Client: A tryptophan sits on one of the helices that form this site on a PIN domain-containing protein. What does such a surface want from a 63-residue minibinder?

The target: MRFLLDTHAFLWFVLNDTRLSREALGLISDPKNDLLISPASYWEIAIKVSLGKYEIPSSFQSWIEHQISINNFEILPIRIAHAAKVATLSFHHRDPFDRLLAAQALSEQIPIISADRKLDLYSIERKW

The starting binder: SVDEKKAVRKAHLVFRSGPPGALSPEERAFLERFLRGVRTIDVTPEDMADLKAFLDRYYRRQQ

Modelled complex:
């Protein structure tokens, strides 16, 4: 089954952070599941690194590529249809990265692994 | 046997969610060191082979 990781779910998983729920950990770790990461997520991370909010032990590019590769995550490209969905999306979020993730999940009809209960205000299946 | 492509995901699960006492102190130390290496890009092909061997033994004894 395919699942979209939100930015925090991705970070908390790769950092082995206990804020990742047990259900999310089980879904991400299940070999039957394909885990998708959006460019919106690593773009958001890059911005936070540039602002000094995150510290990464190596270059940003090397670190992101390593985490995606070693965890066998798949990149879900941003398509025009995803951007078009953002244009009609209700304003339950103001953060453009969260809005794009919601739009991708809706457009691709896949569940999202996220602690963000605001996603329940869309027709998205949220796992946490 | 554990799919090597997804072995690191399984390492996170075993480290965080295994039953109490399922890991010896040595096994827990191995996983902790391994996952620290993943976070800091300090993982060799030998480390991956060691993880796979560990996971194969772990899941075999869960049966």
């Amino acid at each position: 089954m395919r699942f979209l990781l939100d930015t925090h779910a991705f970070l908390w998983f790769v950092l082995n952070d206990t804020r990742l729920s047990r259900e999310a950990l089980g879904l991400i770790s299940d070999p039957k599941n394909d885990l998708l990461i959006s460019p919106a997520s690593y773009w958001e991370i890059a911005i936070k690194v540039s602002l000094g909010k995150y510290e990464i032990p190596s270059s940003f590019q090397s670190w992101i590529e390593h985490q995606i590769s070693i965890n066998n995550f798949e990149i879900l490209p941003i398509r025009i249809a995803h951007a078009a969905k953002v244009a009609t999306l209700s304003f339950h979020h103001r953060d453009p990265f969260d809005r794009l993730l919601a739009a991708q999940a809706l457009s691709e009809q896949i569940p999202i692994i996220s602690a963000d209960r605001k996603l329940d205000l869309y027709s998205i299946e949220r796992k946490w | 046997s554990v799919d090597e492509k997804k072995a690191v995901r399984k390492a996170h699960l075993v480290f965080r969610s295994g039953p109490p006492g399922a890991l010896s102190p040595e096994e827990r130390a191995f996983l902790e060191r391994f996952l620290r290496g993943v976070r800091t890009i300090d993982v060799t092909p030998e480390d991956m082979a060691d993880l796979k061997a560990f996971l194969d033994r772990y899941y075999r004894r869960q049966q």

Consultant: The binder's first helix lies against target Phe13, Asn16, Ser29 and Pro31. Its second helix and the following loop meet that tryptophan, Trp63, along with target His66 and Ile70. Every structure and every shift in binding here is a computed prediction, unconfirmed by measurement. Each variant is compared with the best design so far, the reference.

Client: What does H12K+R39Y do, with a swap in each of those helices?

Consultant: By the model, binding is about as likely as before, so the reference stays. Binder Lys12 keeps histidine's hydrogen bond to the target's Phe13 backbone and adds one to Val14. Tyr39 trades arginine's packing on target Val14 for Pro57 and Trp63, and bonds to the Glu55 backbone. Lost packing on target Asn16 elsewhere may offset these gains.

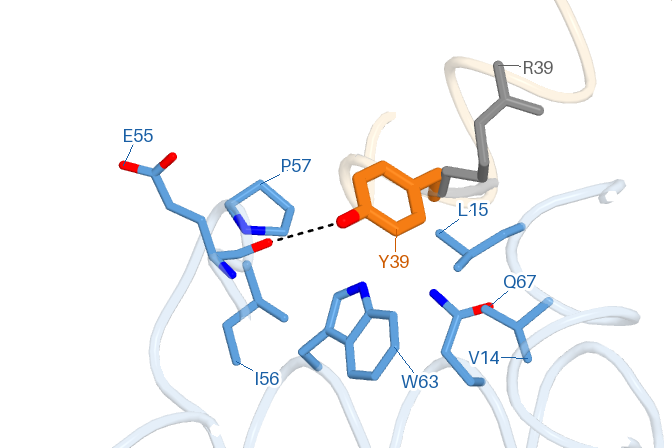
R39Y near target Leu15, Pro57 and Trp63, with the old side chain gray, the new one orange and target residues blue. Each close-up shows one of several predicted models, with close polar atoms joined by dashes; the description keeps to bonds found in a majority of the models.

Client: And R16K+M48H, in the first and third helices?

Consultant: The model makes this variant far less likely to bind. Binder Arg16 normally hydrogen-bonds to the backbone of target Asp17 and Leu20, while Met48 rests on target Ile70. The variant has no reliable placement. Lysine may be unable to bridge backbone groups as arginine does, but either swap could be responsible.

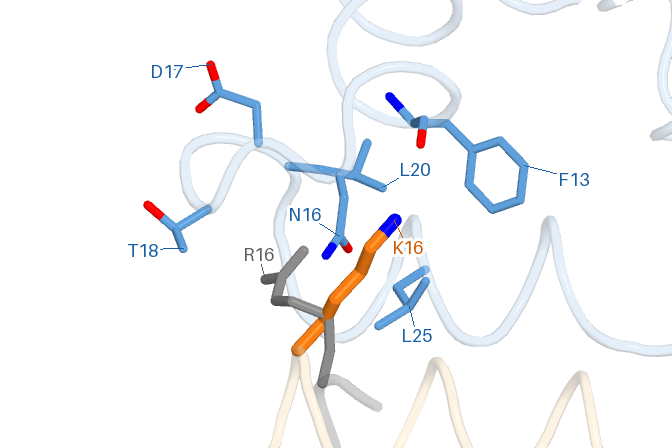
R16K, laid onto the earlier design's pose, near target Asp17, Leu20 and Leu25.

Client: How about L13G+R39Q?

Consultant: It is more likely to bind, by the model, and becomes the reference. Binder Gly13 gives up leucine's packing on target Leu25 and Ser29, and its backbone hydrogen-bonds to Ser29 instead, perhaps because the helix can settle closer. Gln39 loses arginine's contact with target Val14 but bonds to the Leu15 backbone. Neither swap can be credited alone.

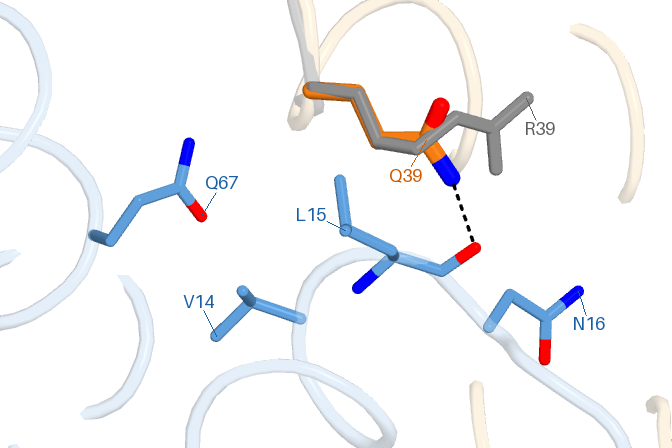
R39Q beside target Val14, Leu15 and Asn16.

Client: What about K10L in the first helix?

Consultant: The model rates it more likely to bind, so it joins L13G+R39Q in the reference. Both side chains lie against target Pro31, whose nonpolar ring plausibly suits leucine better. The gain comes even though binder Lys6 loses its salt bridge to target Asp34 and its bond to the Asn33 backbone.

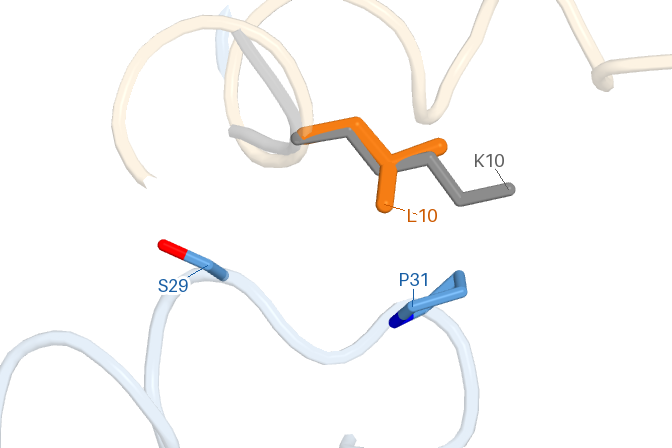
K10L beside target Ser29 and Pro31.

Client: What happens with R9M+Q39N?

Consultant: Binding becomes far less likely in the model. Binder Arg9, in the first helix, packs against target Phe13, Leu35 and Phe73 while hydrogen-bonding to the backbone of Ile28, Asp30 and Asn33. Methionine's side chain cannot donate such bonds. That is a plausible cause, but the variant has no dependable pose and Asn39 may contribute.

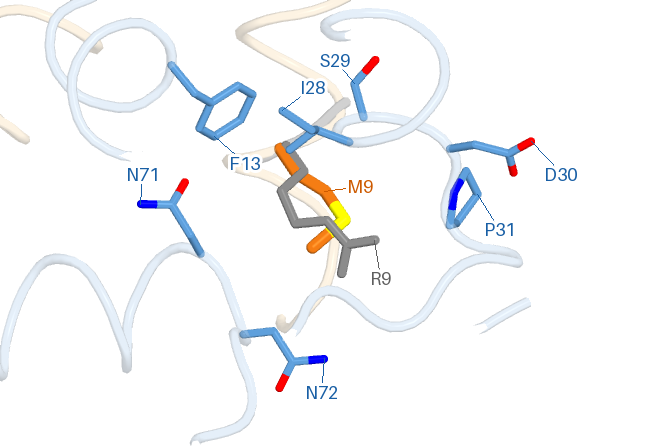
R9M among target Phe13, Ile28, Asp30 and Asn71.

Client: And R16Y?

Consultant: This variant is less likely to bind, by the model. Tyrosine still touches target Asn16 but loses Leu25 and both bonds to the Asp17 and Leu20 backbone. A rigid ring seems a poor substitute for arginine's flexible reach into that loop.

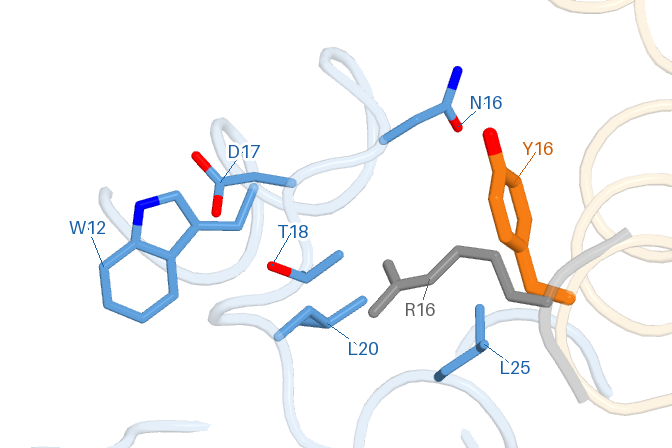
R16Y near target Asn16, Asp17, Leu20 and Leu25.

Client: How does R9Q fare?

Consultant: The model finds it far less likely to bind. Glutamine bonds to the target backbone at Ile28 and Asn71, but arginine's bonds to Asp30 and Asn33 go, as does its packing on Phe13, Leu35 and Phe73. A shorter polar side chain apparently does only part of the job.

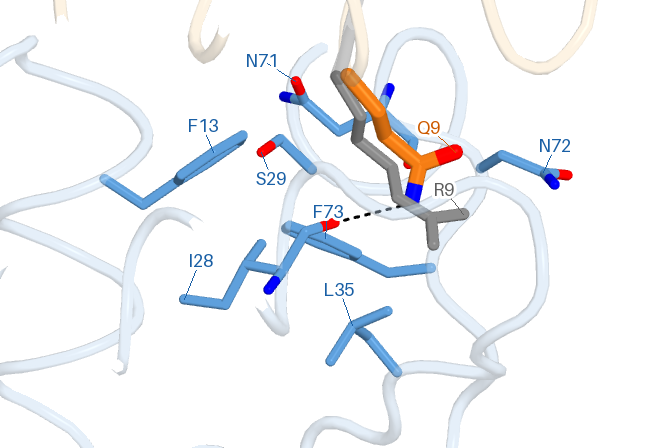
R9Q among target Phe13, Ile28, Leu35 and Phe73.

Client: What of Q39V, in the second helix?

Consultant: The predicted chance of binding is essentially unchanged, and the reference keeps Gln39. Valine loses the side-chain hydrogen bond to target Leu15, yet still packs there and keeps its own backbone bond to target Trp63. Glutamine's extra bond therefore looks dispensable.

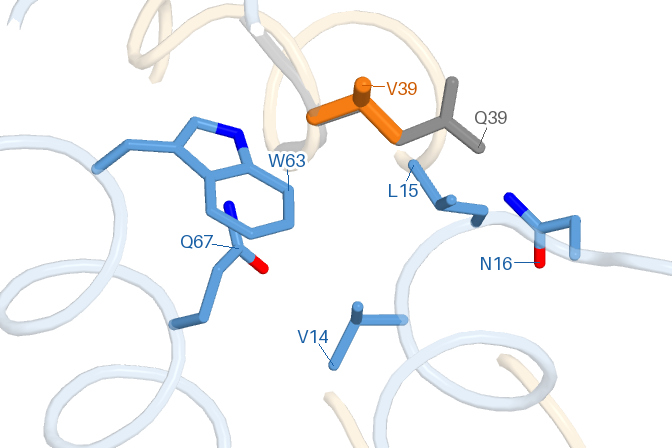
Q39V near target Leu15 and Trp63.

Client: And H12S, in the first?

Consultant: It comes out level in the model, so His12 stays. Serine touches only target Phe13, giving up histidine's hydrogen bond there and its packing on Val14 and Asn16. Binder Arg16 gains bonds to the backbone of target Trp12 and Phe13, which may compensate.

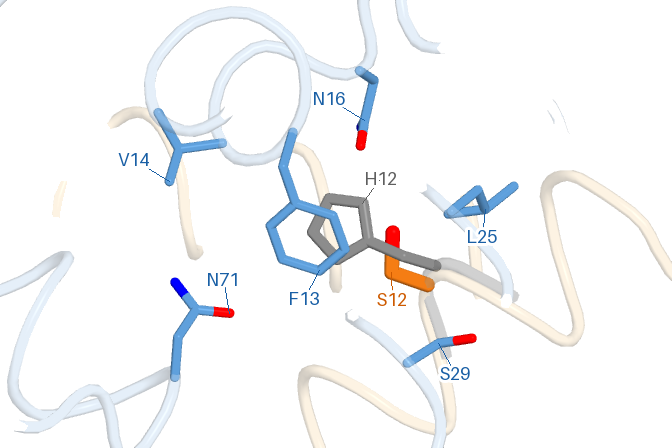
H12S near target Phe13, Val14 and Asn16.

Client: What does R16F+T40A give?

Consultant: A design less likely to bind, by the model. Like tyrosine, Phe16 keeps only target Asn16 and forfeits arginine's bonds to the loop. In the binder's second helix, Ala40 loses threonine's contact with target Pro57. The resemblance to R16Y points toward position 16, though both losses may matter.

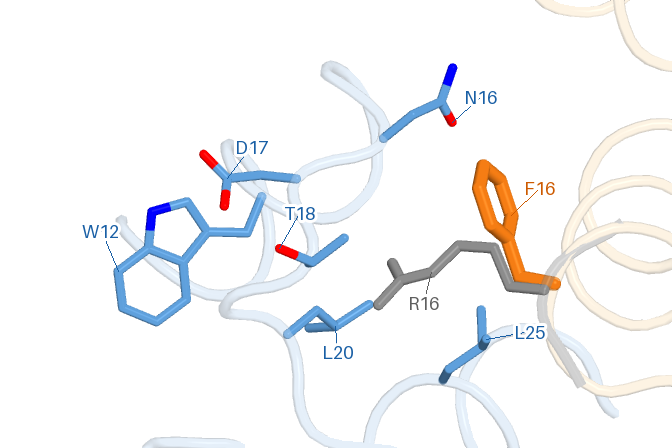
R16F near target Asn16, Asp17 and Leu20.

Client: How about two glutamates, L10E+G13E?

Consultant: By the model, the pair makes binding less likely. Binder Glu10 still meets target Pro31, but puts a charge against a nonpolar ring. Glu13 lies on target Ser29 without glycine's backbone hydrogen bond. Either change could explain the decline.

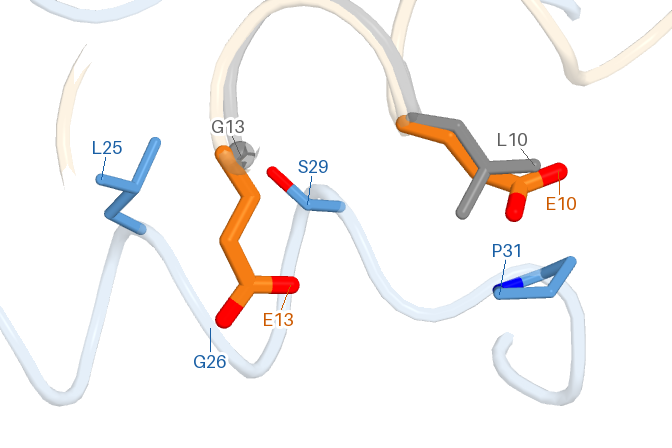
L10E+G13E beside target Leu25, Ser29 and Pro31.

Client: And R9I+G13S?

Consultant: That variant is far less likely to bind in the model. Binder Ile9 retains packing on target Phe13, Ser29 and Asn71, but has none of arginine's side-chain hydrogen bonds and misses Leu35 and Phe73. Ser13 only grazes target Leu25 and Ser29, losing glycine's bond. Given R9Q, removing the arginine may be enough.

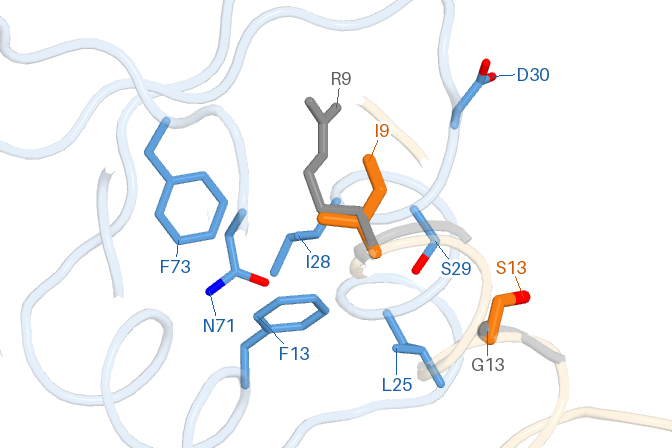
R9I+G13S among target Phe13, Leu25, Ser29 and Asn71.

Client: What comes of F15N+T40F?

Consultant: The model judges binding far less likely. In the reference, binder Phe15 rests on target Asn16, and binder Thr40 on target Pro57. Removing one ring could cost packing, and adding the other could crowd the proline. With no trustworthy pose for the variant, contacts cannot settle the cause.

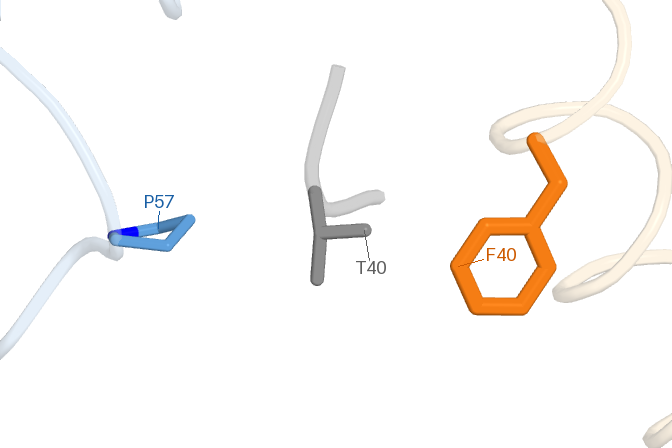
T40F, laid onto the earlier design's pose, beside target Pro57.

Client: And L10V?

Consultant: It is about as likely to bind, by the model, and Leu10 remains. Valine covers target Pro31 as leucine does, which fits a preference for nonpolar side chains here without a strict demand on shape.

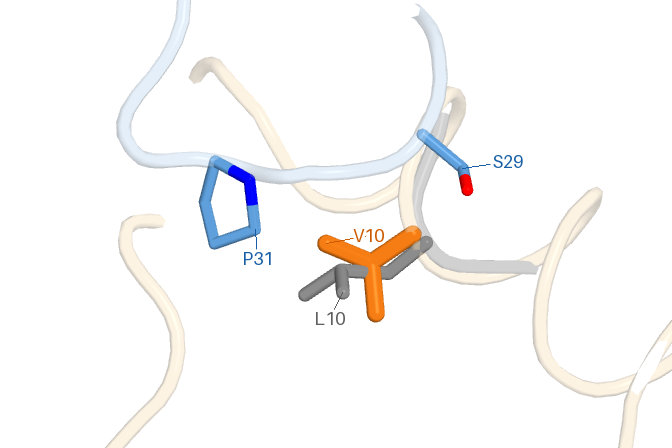
L10V beside target Ser29 and Pro31.

Client: What about R9L?

Consultant: Predicted binding is far less likely. Leucine touches target Phe13, Ser29 and Asn71 but makes no hydrogen bonds and no longer reaches Leu35 or Phe73. As a lone swap, it suggests that nonpolar bulk cannot replace arginine's length and polar tip.

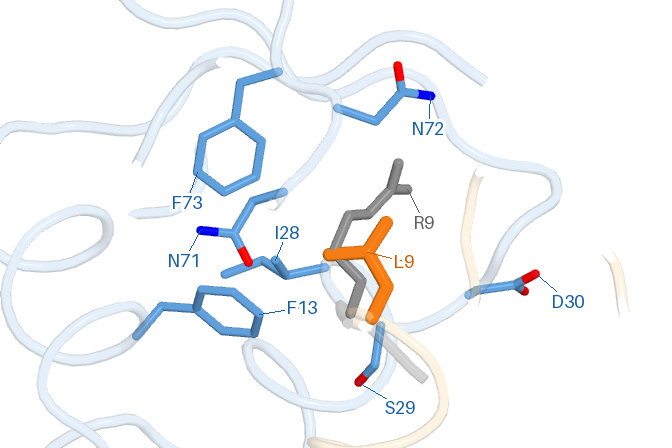
R9L among target Phe13, Ser29, Asn71 and Phe73.

Client: How does Q39H compare?

Consultant: The model sees no real difference, so the reference stands. Histidine leaves target Leu15 to lie against Pro57 and Trp63. Its backbone bond to Trp63 persists, as with arginine, tyrosine, glutamine and valine, which may explain this position's tolerance.

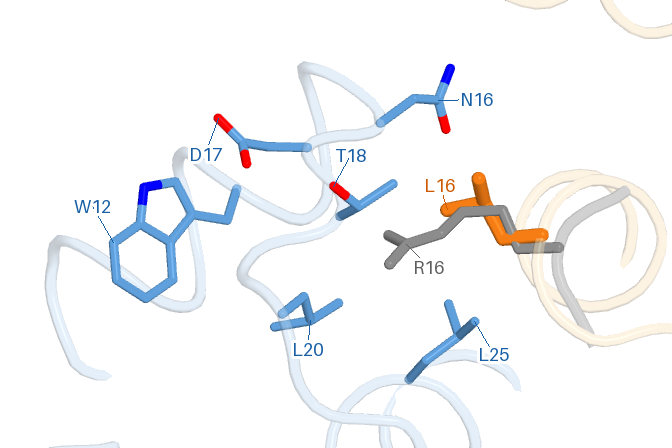
Q39H near target Leu15, Pro57 and Trp63.

Client: And R16L+D42R?

Consultant: Less likely to bind, according to the model. Binder Leu16 preserves packing on target Asn16 and Leu25 but loses the bonds to Asp17 and Leu20. Binder loop position 42 has no lasting target contact before or after. The missing bonds are the likelier cause, though the charge reversal cannot be excluded.

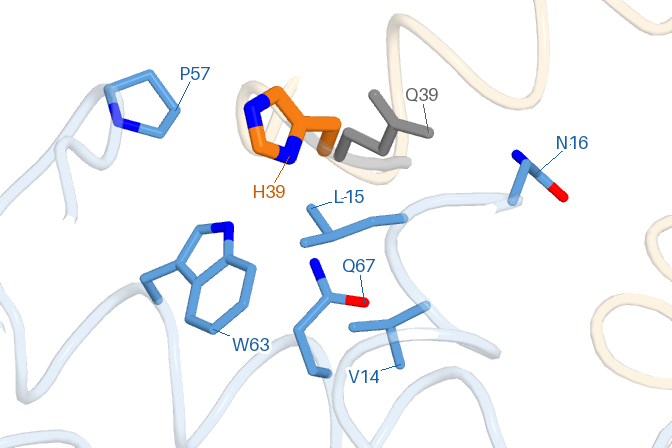
R16L near target Asn16, Asp17, Leu20 and Leu25.

Client: What does S17D+I41G do?

Consultant: It leaves the design less likely to bind, by the model. In the first helix, Asp17 turns serine's glancing contact with target Arg22 into a salt bridge. In the loop, Gly41 merely brushes target His66, where isoleucine packs against Ser62, Trp63 and His66. Lost packing, or a floppier loop, may outweigh the new charge pair.

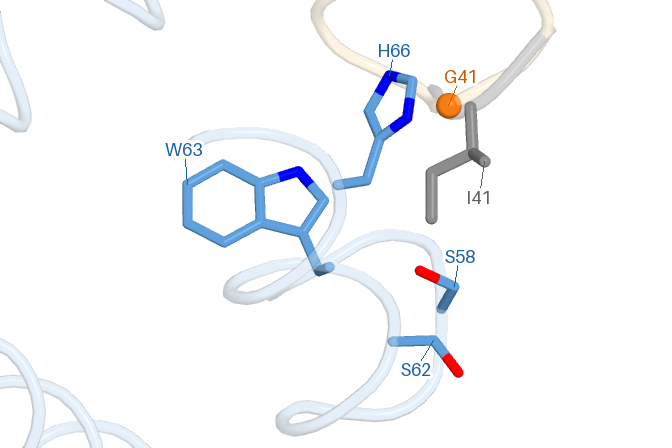
I41G near target Ser62, Trp63 and His66.

Client: And V38W, in the second helix?

Consultant: The model rates binding less likely. Tryptophan keeps valine's contact with target Ile70 and bonds to its backbone, but the binder's backbone bonds to target His66 and Gln67 disappear. Binder Val8 also leaves target Ile70, and Arg9 loses target Phe13 and Leu35. The large ring appears to shift the whole binder.

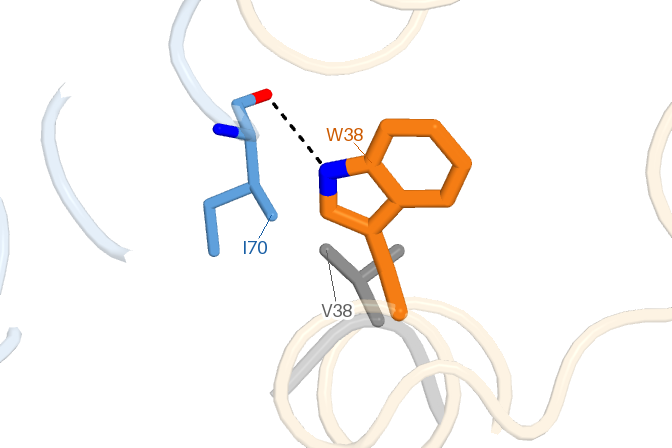
V38W beside target Ile70, with the old binder laid onto the new pose.

Client: Which design is best overall?

Consultant: The one carrying K10L+L13G+R39Q. By the model, it is far more likely to bind than the start, and its interface is confidently predicted.

Its sequence: SVDEKKAVRLAHGVFRSGPPGALSPEERAFLERFLRGVQTIDVTPEDMADLKAFLDRYYRRQQ

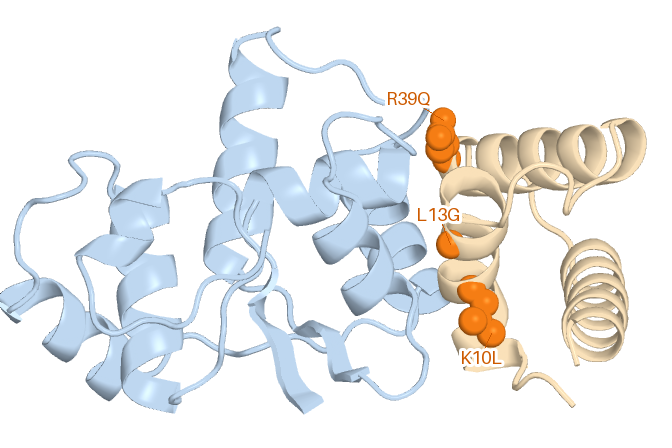
The final complex, with the target pale blue, the binder pale orange and the changed side chains of K10L+L13G+R39Q as orange spheres.

Client: So what does this target want from a binder?

Consultant: The predictions favor two first-helix arginines that hydrogen-bond to the target's backbone. Arg9 matters most, combining those bonds with packing on target Phe13, Leu35 and Phe73. Arg16 reaches the target loop at Asp17 and Leu20. The predictions also favor leucine or valine at binder position 10, against target Pro31, and probably glycine at 13, although that swap never appears alone.

Across the site, they favor a compact Val38 with its backbone bonded to target His66 and Gln67, and apparently a nonpolar Ile41 against target Trp63. Binder positions 12 and 39 accept varied side chains. Phe15 and Thr40 are safest kept, since their separate roles are unresolved. For predicted binding, avoid replacing either arginine, placing glutamates together at 10 and 13, putting a bulky ring at 38, or stripping the side chain from 41.